# Two helices on a helical face: swaps in a minibinder against a stress-response A/B barrel domain

The target was a stress-response A/B barrel domain-containing protein from a Phycisphaeraceae bacterium, and the binder was an 85-residue minibinder.

Target sequence: MSRSRIMEQVYAFYRLKDGADRDAFLTHMERVDAPAMRTQPGVERFNVYLVEDVPLGQFTYDVVEDIVVDRFETWDRICKAPEHQTYVAQWKQFADADSLVFVRTRGAGS

Starting binder sequence: MSREEAIKKAKEIVEKAYKKAEKTDDKEEILNLVFGPFLEVGELLDKNGLTEEADRVFARMREMLKSGGSPEAYKAAIEEIRSLR

In silico complex, binder last:
Amino acid sequence: MSRSRIMEQVYAFYRLKDGADRDAFLTHMERVDAPAMRTQPGVERFNVYLVEDVPLGQFTYDVVEDIVVDRFETWDRICKAPEHQTYVAQWKQFADADSLVFVRTRGAGS
Amino acid sequence: MSREEAIKKAKEIVEKAYKKAEKTDDKEEILNLVFGPFLEVGELLDKNGLTEEADRVFARMREMLKSGGSPEAYKAAIEEIRSLR
């Protein structure tokens, strides 16, 4: 029996299309997309944030996704799954898909 | 608006979307025609205090996307809205 689980922290960054309905995007992510992602085996956390302001420095993305999975291969599998592609298609109605960046991170320790 | 007004509006939105969708057999085209209207219905119900109804609509939207826009799934979503009281 495993005593602890090492979780993988991934972030997604992307821009929304010019003229995208930001309120509709948030509703879609909050009520449709993110809940579906949270039901996937191995997904511990999936939160979506719309960038309101950049008070210090430069940050050119509109959206940050906070993703925690049991292993990175889980996230990679979900992204490639045929059943996920209809979600991607609806997400593309709002998001600039070419701007999408995933970063895999390692914590400074806990 | 009132509960009755919100439900009437929701039904009008979905019937307009269904009328367009029934003209094609292409699943992708159907999804593109109905998804926006379903999202609008969910928002309308939610902002008018019909939270449980909105939750059911959003759940149907998740099933519709999961199924790839199957006829059974999108018709179930339509019937969810048609049955509001």
């Amino acid at each position: 029996m495993s005593r602890s689980r090492i979780m993988e922290q991934v972030y997604a960054f992307y821009r929304l299309k010019d003229g995208a309905d930001r309120d509709a995007f948030l509703t879609h992510m909050e009520r449709v997309d993110a809940p579906a992602m949270r039901t996937q085996p191995g997904v511990e956390r999936f939160n979506v944030y719309l960038v309101e302001d950049v008070p210090l420095g430069q940050f050119t993305y509109d959206v940050v996704e906070d993703i925690v999975v049991d292993r990175f291969e889980t996230w990679d599998r979900i992204c490639k799954a045929p059943e996920h592609q209809t979600y991607v298609a609806q997400w593309k109605q709002f998001a600039d898909a070419d701007s999408l960046v995933f970063v895999r991170t390692r914590g400074a320790g806990s | 608006m009132s509960r009755e007004e919100a439900i009437k509006k929701a039904k009008e939105i979905v019937e307009k979307a269904y009328k367009k969708a029934e003209k094609t057999d292409d699943k992708e085209e159907i999804l593109n025609l109905v998804f926006g209207p379903f999202l609008e219905v969910g928002e309308l119900l939610d902002k008018n205090g019909l939270t449980e109804e909105a939750d059911r609509v959003f759940a149907r939207m998740r099933e519709m996307l999961k199924s790839g826009g199957s006829p059974e799934a999108y018709k179930a979503a339509i019937e969810e809205i048609r049955s509001l009281r």

The starting design laid its second and third helices against helices of the target. From helix 2, Leu31 touched target Thr86, Phe35 sat among His28, Val32 and Gln90, and Leu39 rested on Ala24, Thr27 and His28. Binder residues Asp46 and Asp55 both formed salt bridges with target Arg31. From helix 3, Phe58 lay over Thr27 and Arg31, Met61 met Val32, Arg62 hydrogen-bonded to the backbone of Arg31, and Leu65 contacted Thr86, Tyr87 and Gln90.

The structures were modelled, and every effect on binding described here is likewise a computed prediction, not a laboratory measurement. "The template" means the best design so far, the one each new set of swaps was made on.

## Helix 2 beside Asp23 to Arg31

The design I30V + E43M + D46E changed three positions on helix 2. Ile30 had no steady contact with the target, Glu43 hydrogen-bonded to target Thr27 and lay against it, and Asp46 held its salt bridge with Arg31. Predicted affinity rose, and this design became the template. Met43 now touched Asp23, Ala24 and Thr27, while Glu46 kept the salt bridge. Val30 still touched nothing on the target, and binder Arg62 lost its contacts with Pro35, Ala36 and Tyr87. Methionine's nonpolar side chain probably suited Ala24 better than a charged glutamate, but the three swaps came together and can't be credited separately.

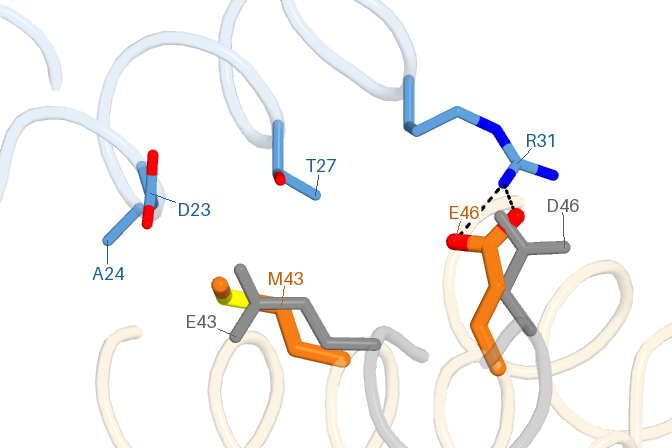
Close-up of E43M and D46E, with the old side chains in gray, the new ones in orange and target residues Asp23, Ala24, Thr27 and Arg31 in blue. The close-ups each come from a single predicted structure, whose polar contacts are dashed; the description keeps to bonds found in a majority of the models.

## Positions 6 and 42, off the contact surface

A6V altered helix 1, where Ala6 had no steady contact with the target. Predicted affinity was essentially unchanged, so the template stayed as it was. Val6 made no target contact either, which fits a position that the interface hardly senses.

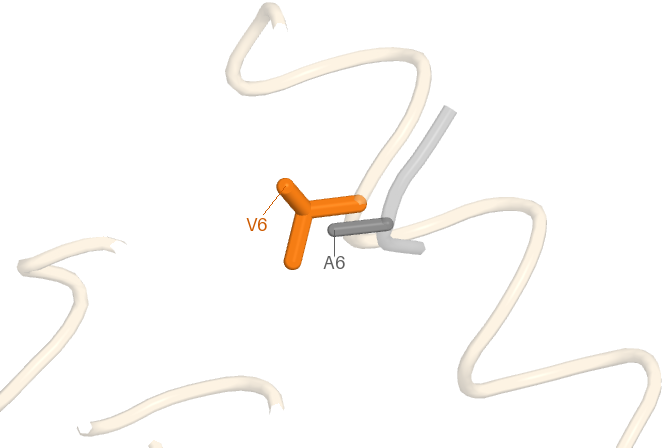
Close-up of A6V, with no target residue close enough to be drawn.

G42A was a swap on helix 2, next to Met43. Gly42 had no steady contact with the target. The result was a better predicted binder, and Ala42 was carried forward in the template. The new residue touched nothing on the target, so contacts don't explain the gain. Alanine generally favors a helix more than glycine does, so a steadier helix 2 is a reasonable guess.

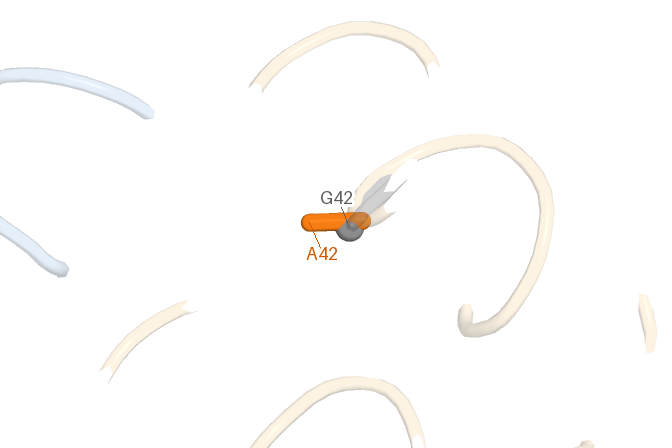
Close-up of G42A, with no target residue close enough to be drawn.

## Leu65 on helix 3

L65Y put a larger, aromatic residue in the middle of the helix 3 contact. Leu65 had rested on target Thr86, Tyr87 and Gln90, and its backbone hydrogen-bonded to Thr86. This was a poorer predicted binder, and the template was kept. Tyr65 moved onto Asp33 and Ala36 while still touching Tyr87. Binder Arg62 gained contacts with Arg31 and Pro35, and Leu39 gained one with Phe94, but Asn32 lost a hydrogen bond to Gln90 and Phe35 lost His28. The missing packing on Thr86 may be what cost the design.

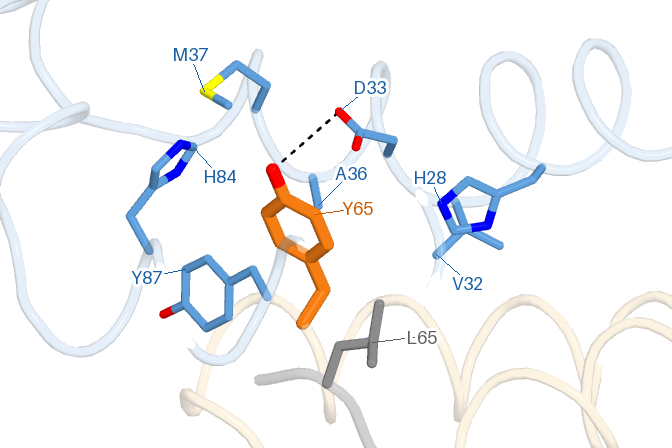
Close-up of L65Y with target residues His28, Val32, Asp33, Ala36, Met37, His84 and Tyr87.

L65Q tested a polar side chain at the same position, again replacing the leucine that sat on Thr86, Tyr87 and Gln90. Predicted affinity fell sharply, leaving the template unchanged. Gln65 hydrogen-bonded to target Asp33 and touched Tyr87, but its contact with Thr86 was gone. Arg62 and Lys66 picked up contacts nearby, with no sign that these made up for the change. A likely reason is that a polar amide was a poor substitute for leucine's nonpolar packing.

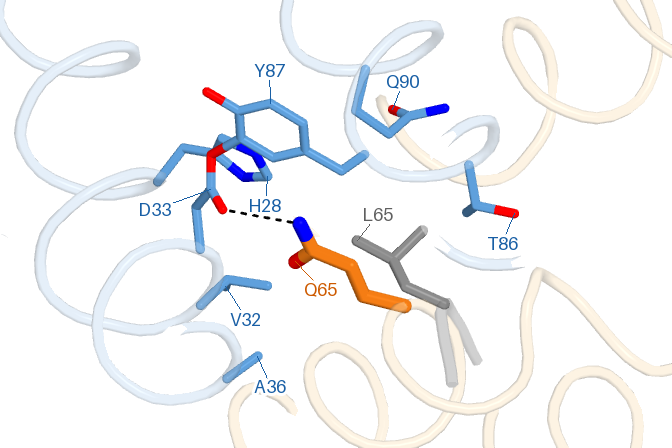
Close-up of L65Q with target residues His28, Val32, Asp33, Ala36, Thr86, Tyr87 and Gln90.

## Where helices 2 and 3 share the target

L39Y changed a helix 2 residue that lay against target Ala24 and His28. The swap brought a large predicted loss, and the template stood. Tyr39 kept only a slight touch on His28. Around it, Met43 let go of Ala24, Met61 of Val32, and Asn32 of its hydrogen bond to Gln90, although Arg62 gained contacts with Pro35 and Tyr87. The bulkier ring, with its polar hydroxyl, probably fitted poorly where leucine had been.

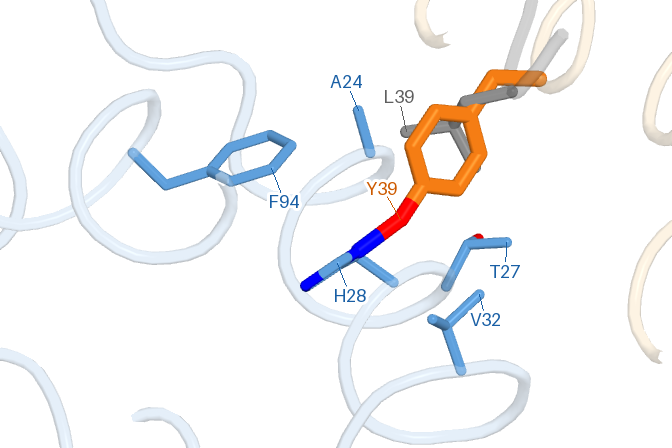
Close-up of L39Y with target residues Ala24, Thr27, His28, Val32 and Phe94.

L31P + L65V + K66L spanned both helices. Leu31 rested on target Thr86, Leu65 on Thr86, Tyr87 and Gln90, and Lys66 only grazed Tyr87. Together the swaps gave a predicted loss, and the template was not replaced. Pro31 made only slight contact with Thr86 and Gln90, Val65 touched Ala36 and Tyr87, and Leu66 settled on Ala36. Weaker packing on Thr86 from both positions 31 and 65 is a plausible cause, though this design can't say which swap mattered most.

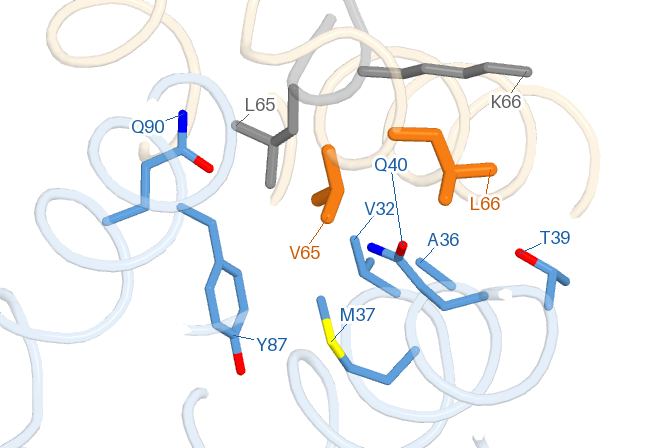
Close-up of L65V and K66L with target residues Val32, Ala36, Met37, Thr39, Gln40, Tyr87 and Gln90.

L39M + F58L + G68N also reached across the interface. Leu39 sat on target Ala24 and His28, Phe58 on Thr27 and Arg31, and Gly68, in the loop after helix 3, lightly touched Thr86. This was a much poorer predicted binder, so the template carried on unaltered. The model gave no reliable placement for the three new side chains, so their contacts can't be described and the loss can't be assigned to any one of them.

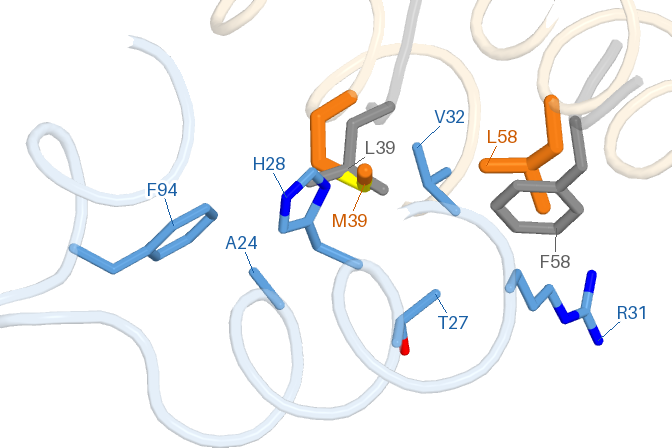
Close-up of L39M and F58L with target residues Ala24, Thr27, His28, Arg31, Val32 and Phe94.

## Position 66 and the Phe35 cluster

K66L was made here on its own. Lys66, on helix 3, had made only a faint contact with target Tyr87. Predicted affinity rose, and Leu66 joined the template. The new side chain rested on Ala36, while Phe58 and Leu65 both gained contact with Val32 and Arg62 gained Pro35. Leu65 gave up its backbone hydrogen bond to Thr86 and its contact with Gln90, yet kept its packing on Thr86. A nonpolar leucine was probably a better match for Ala36 than a charged lysine.

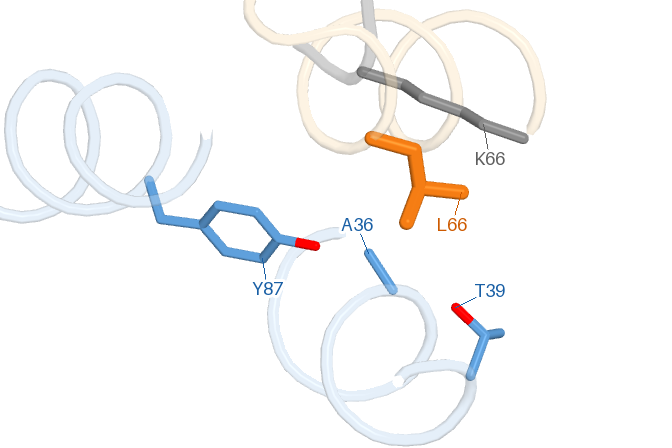
Close-up of K66L with target residues Ala36, Thr39 and Tyr87.

F35L + L39I + D55H replaced two nonpolar residues and one acid. Phe35 sat among target His28, Val32 and Gln90, Leu39 on Ala24 and His28, and Asp55 in a salt bridge with Arg31. The outcome was a large predicted loss, with no change to the template. None of the three new residues had a dependable modelled position. Histidine can't supply aspartate's negative charge opposite Arg31, which may have contributed, but the swaps weren't separated.

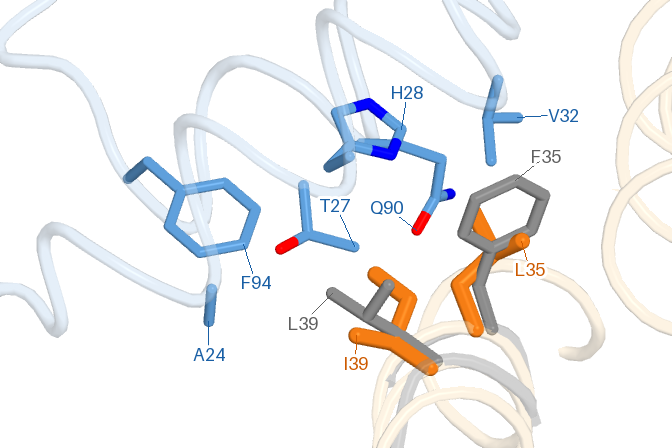
Close-up of L39I and F35L, the variant laid onto the earlier design's pose, with target residues Ala24, Thr27, His28, Val32, Gln90 and Phe94.

F35M + M43N + L66W kept some nonpolar character at positions 35 and 66 but put a polar residue at 43. Phe35 touched target His28, Val32 and Gln90, Met43 touched Ala24 and Thr27, and Leu66 touched Ala36. Predicted affinity dropped a long way, and the template held. Met35 kept only Gln90, and Asn43 had just a light touch on Thr27. Trp66 left Ala36 for Gln40, Glu83 and Tyr87. The thinner nonpolar contact at 35 and 43 may account for part of the loss, but the share of each swap is unknown.

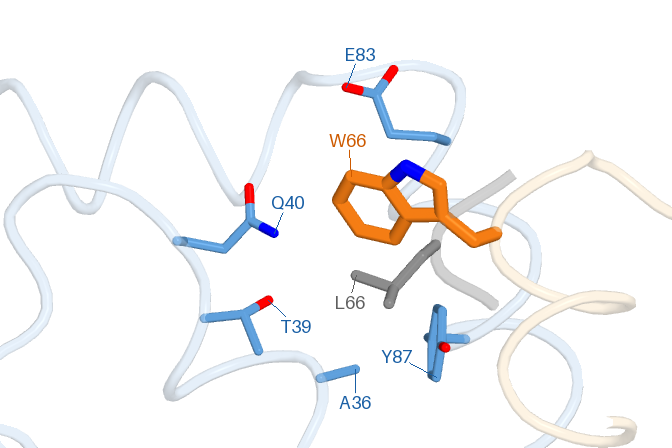
Close-up of L66W with target residues Ala36, Thr39, Gln40, Glu83 and Tyr87.

## Arg62 and the loop at Gly68

R62Y exchanged a charged helix 3 residue for an aromatic one. The Arg62 side chain hydrogen-bonded to the backbone of target Arg31 and lay along Val32, Pro35 and Ala36. The variant was a poorer predicted binder, and Arg62 stayed in the template. Tyr62 still covered Pro35 and Ala36 and added Thr39, but it lost Val32 and the hydrogen bond. Phe35 and Phe58 also came away from Val32. Losing that hydrogen bond is the simplest explanation.

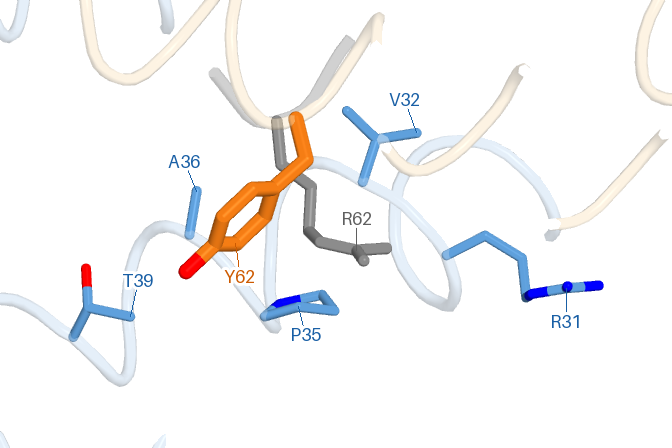
Close-up of R62Y with target residues Arg31, Val32, Pro35, Ala36 and Thr39.

G68R placed a long, charged side chain in the loop after helix 3, where the backbone of Gly68 hydrogen-bonded to target Thr86. A steep predicted loss followed, and the glycine was retained. Arg68 lay against Pro82 and Thr86 without that hydrogen bond, though Leu65 formed one of its own to Thr86. Phe58 and Leu65 lost Val32, and Arg62 lost Pro35. The loop probably had little room for so large a side chain.

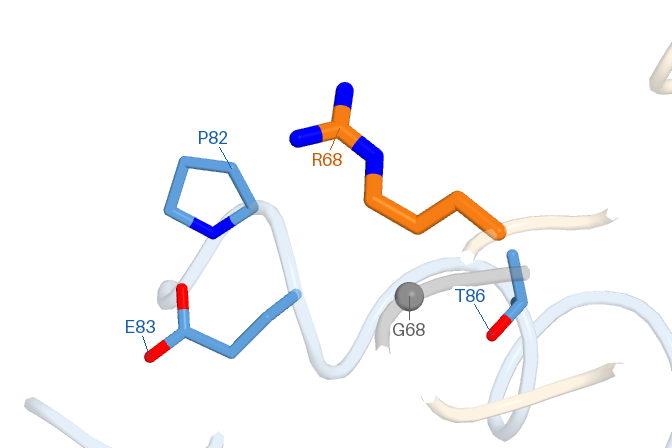
Close-up of G68R with target residues Pro82, Glu83 and Thr86.

## Around Arg31, and position 64

E46A + F58M + L66F touched three contact positions. Glu46 formed a salt bridge with target Arg31, Phe58 covered Thr27, Arg31 and Val32, and Leu66 rested on Ala36. The combination was a far poorer predicted binder, so the template remained in place. The new side chains could not be located with confidence. Alanine has no charge to pair with Arg31, a plausible contributor, but the effects of the three swaps can't be told apart.

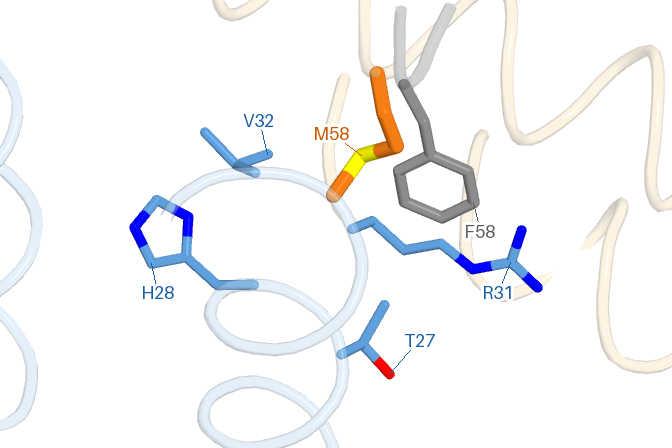
Close-up of F58M with target residues Thr27, His28, Arg31 and Val32.

M64L changed a helix 3 residue that only brushed target Thr86. There was no meaningful shift in predicted affinity, and Met64 was kept. Leu64 made the same slight contact, in line with one nonpolar residue standing in for another at the margin.

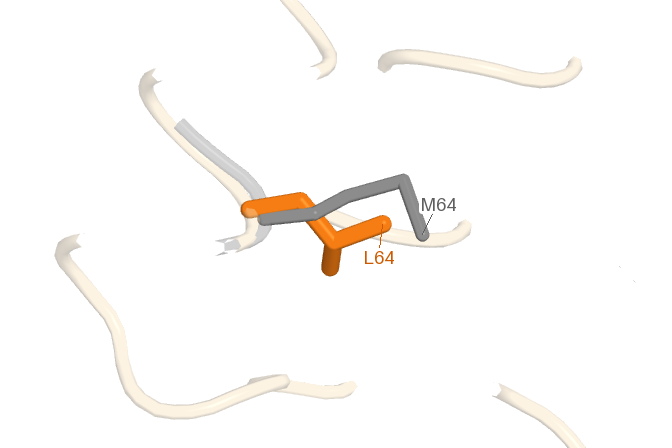
Close-up of M64L, with no target residue close enough to be drawn.

D55E lengthened an acidic side chain on helix 3 that was in a salt bridge with target Arg31. Predicted affinity stayed about level, and the template kept Asp55. Glu55 formed the same salt bridge, so the preserved negative charge probably explains the similar result.

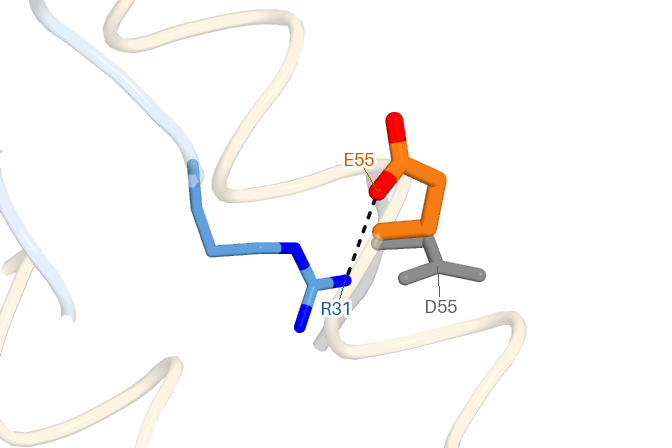
Close-up of D55E with target residue Arg31.

## The final design

The best design overall carried I30V + G42A + E43M + D46E + K66L, a large predicted gain over the start.

Final binder sequence: MSREEAIKKAKEIVEKAYKKAEKTDDKEEVLNLVFGPFLEVAMLLEKNGLTEEADRVFARMREMLLSGGSPEAYKAAIEEIRSLR

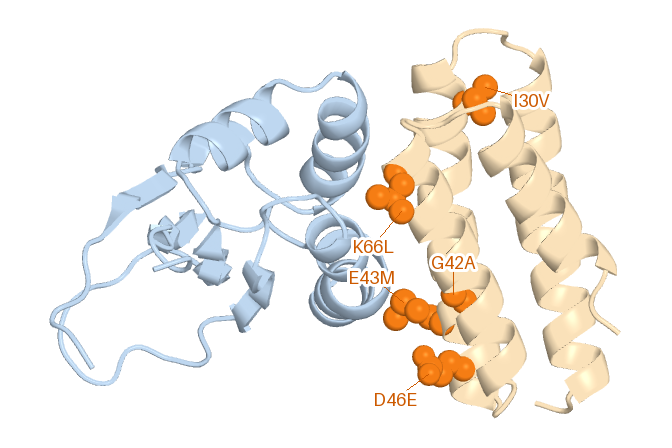
The whole final complex, with the target in pale blue, the binder in pale orange and the side chains that differ from the start as orange spheres.

## What this target wants from a binder

The predictions favor a nonpolar surface across helices 2 and 3. Leucine at 39 and 65 has the firmest support. Tyrosine alone at 39 was costly, and at 65 both tyrosine and glutamine lost ground. Phenylalanine at 35 and 58 looks worth keeping beside target His28, Val32 and Thr27, but its replacements were only tried in groups. The same doubt covers Leu31 on Thr86, and methionine at 43, which arrived in a favorable group.

At 66, leucine against Ala36 was favored over lysine in a direct comparison. The larger tryptophan and phenylalanine appeared only in combinations that did badly, so they are best treated with caution.

Target Arg31 calls for acids at 46 and 55. Aspartate and glutamate were about equal at 55, while designs that removed either acid fell far, along with other swaps. Arg62 should stay for its hydrogen bond to the Arg31 backbone, and position 68 is best left as glycine, since arginine there was strongly disfavored.

Away from the contacts, alanine at 42 was favored over glycine, while 6 and 64 tolerated the changes tried. Above all, the predictions advise against polar or oversized side chains where leucine already fits. Whether any of these designs binds in reality remains unknown.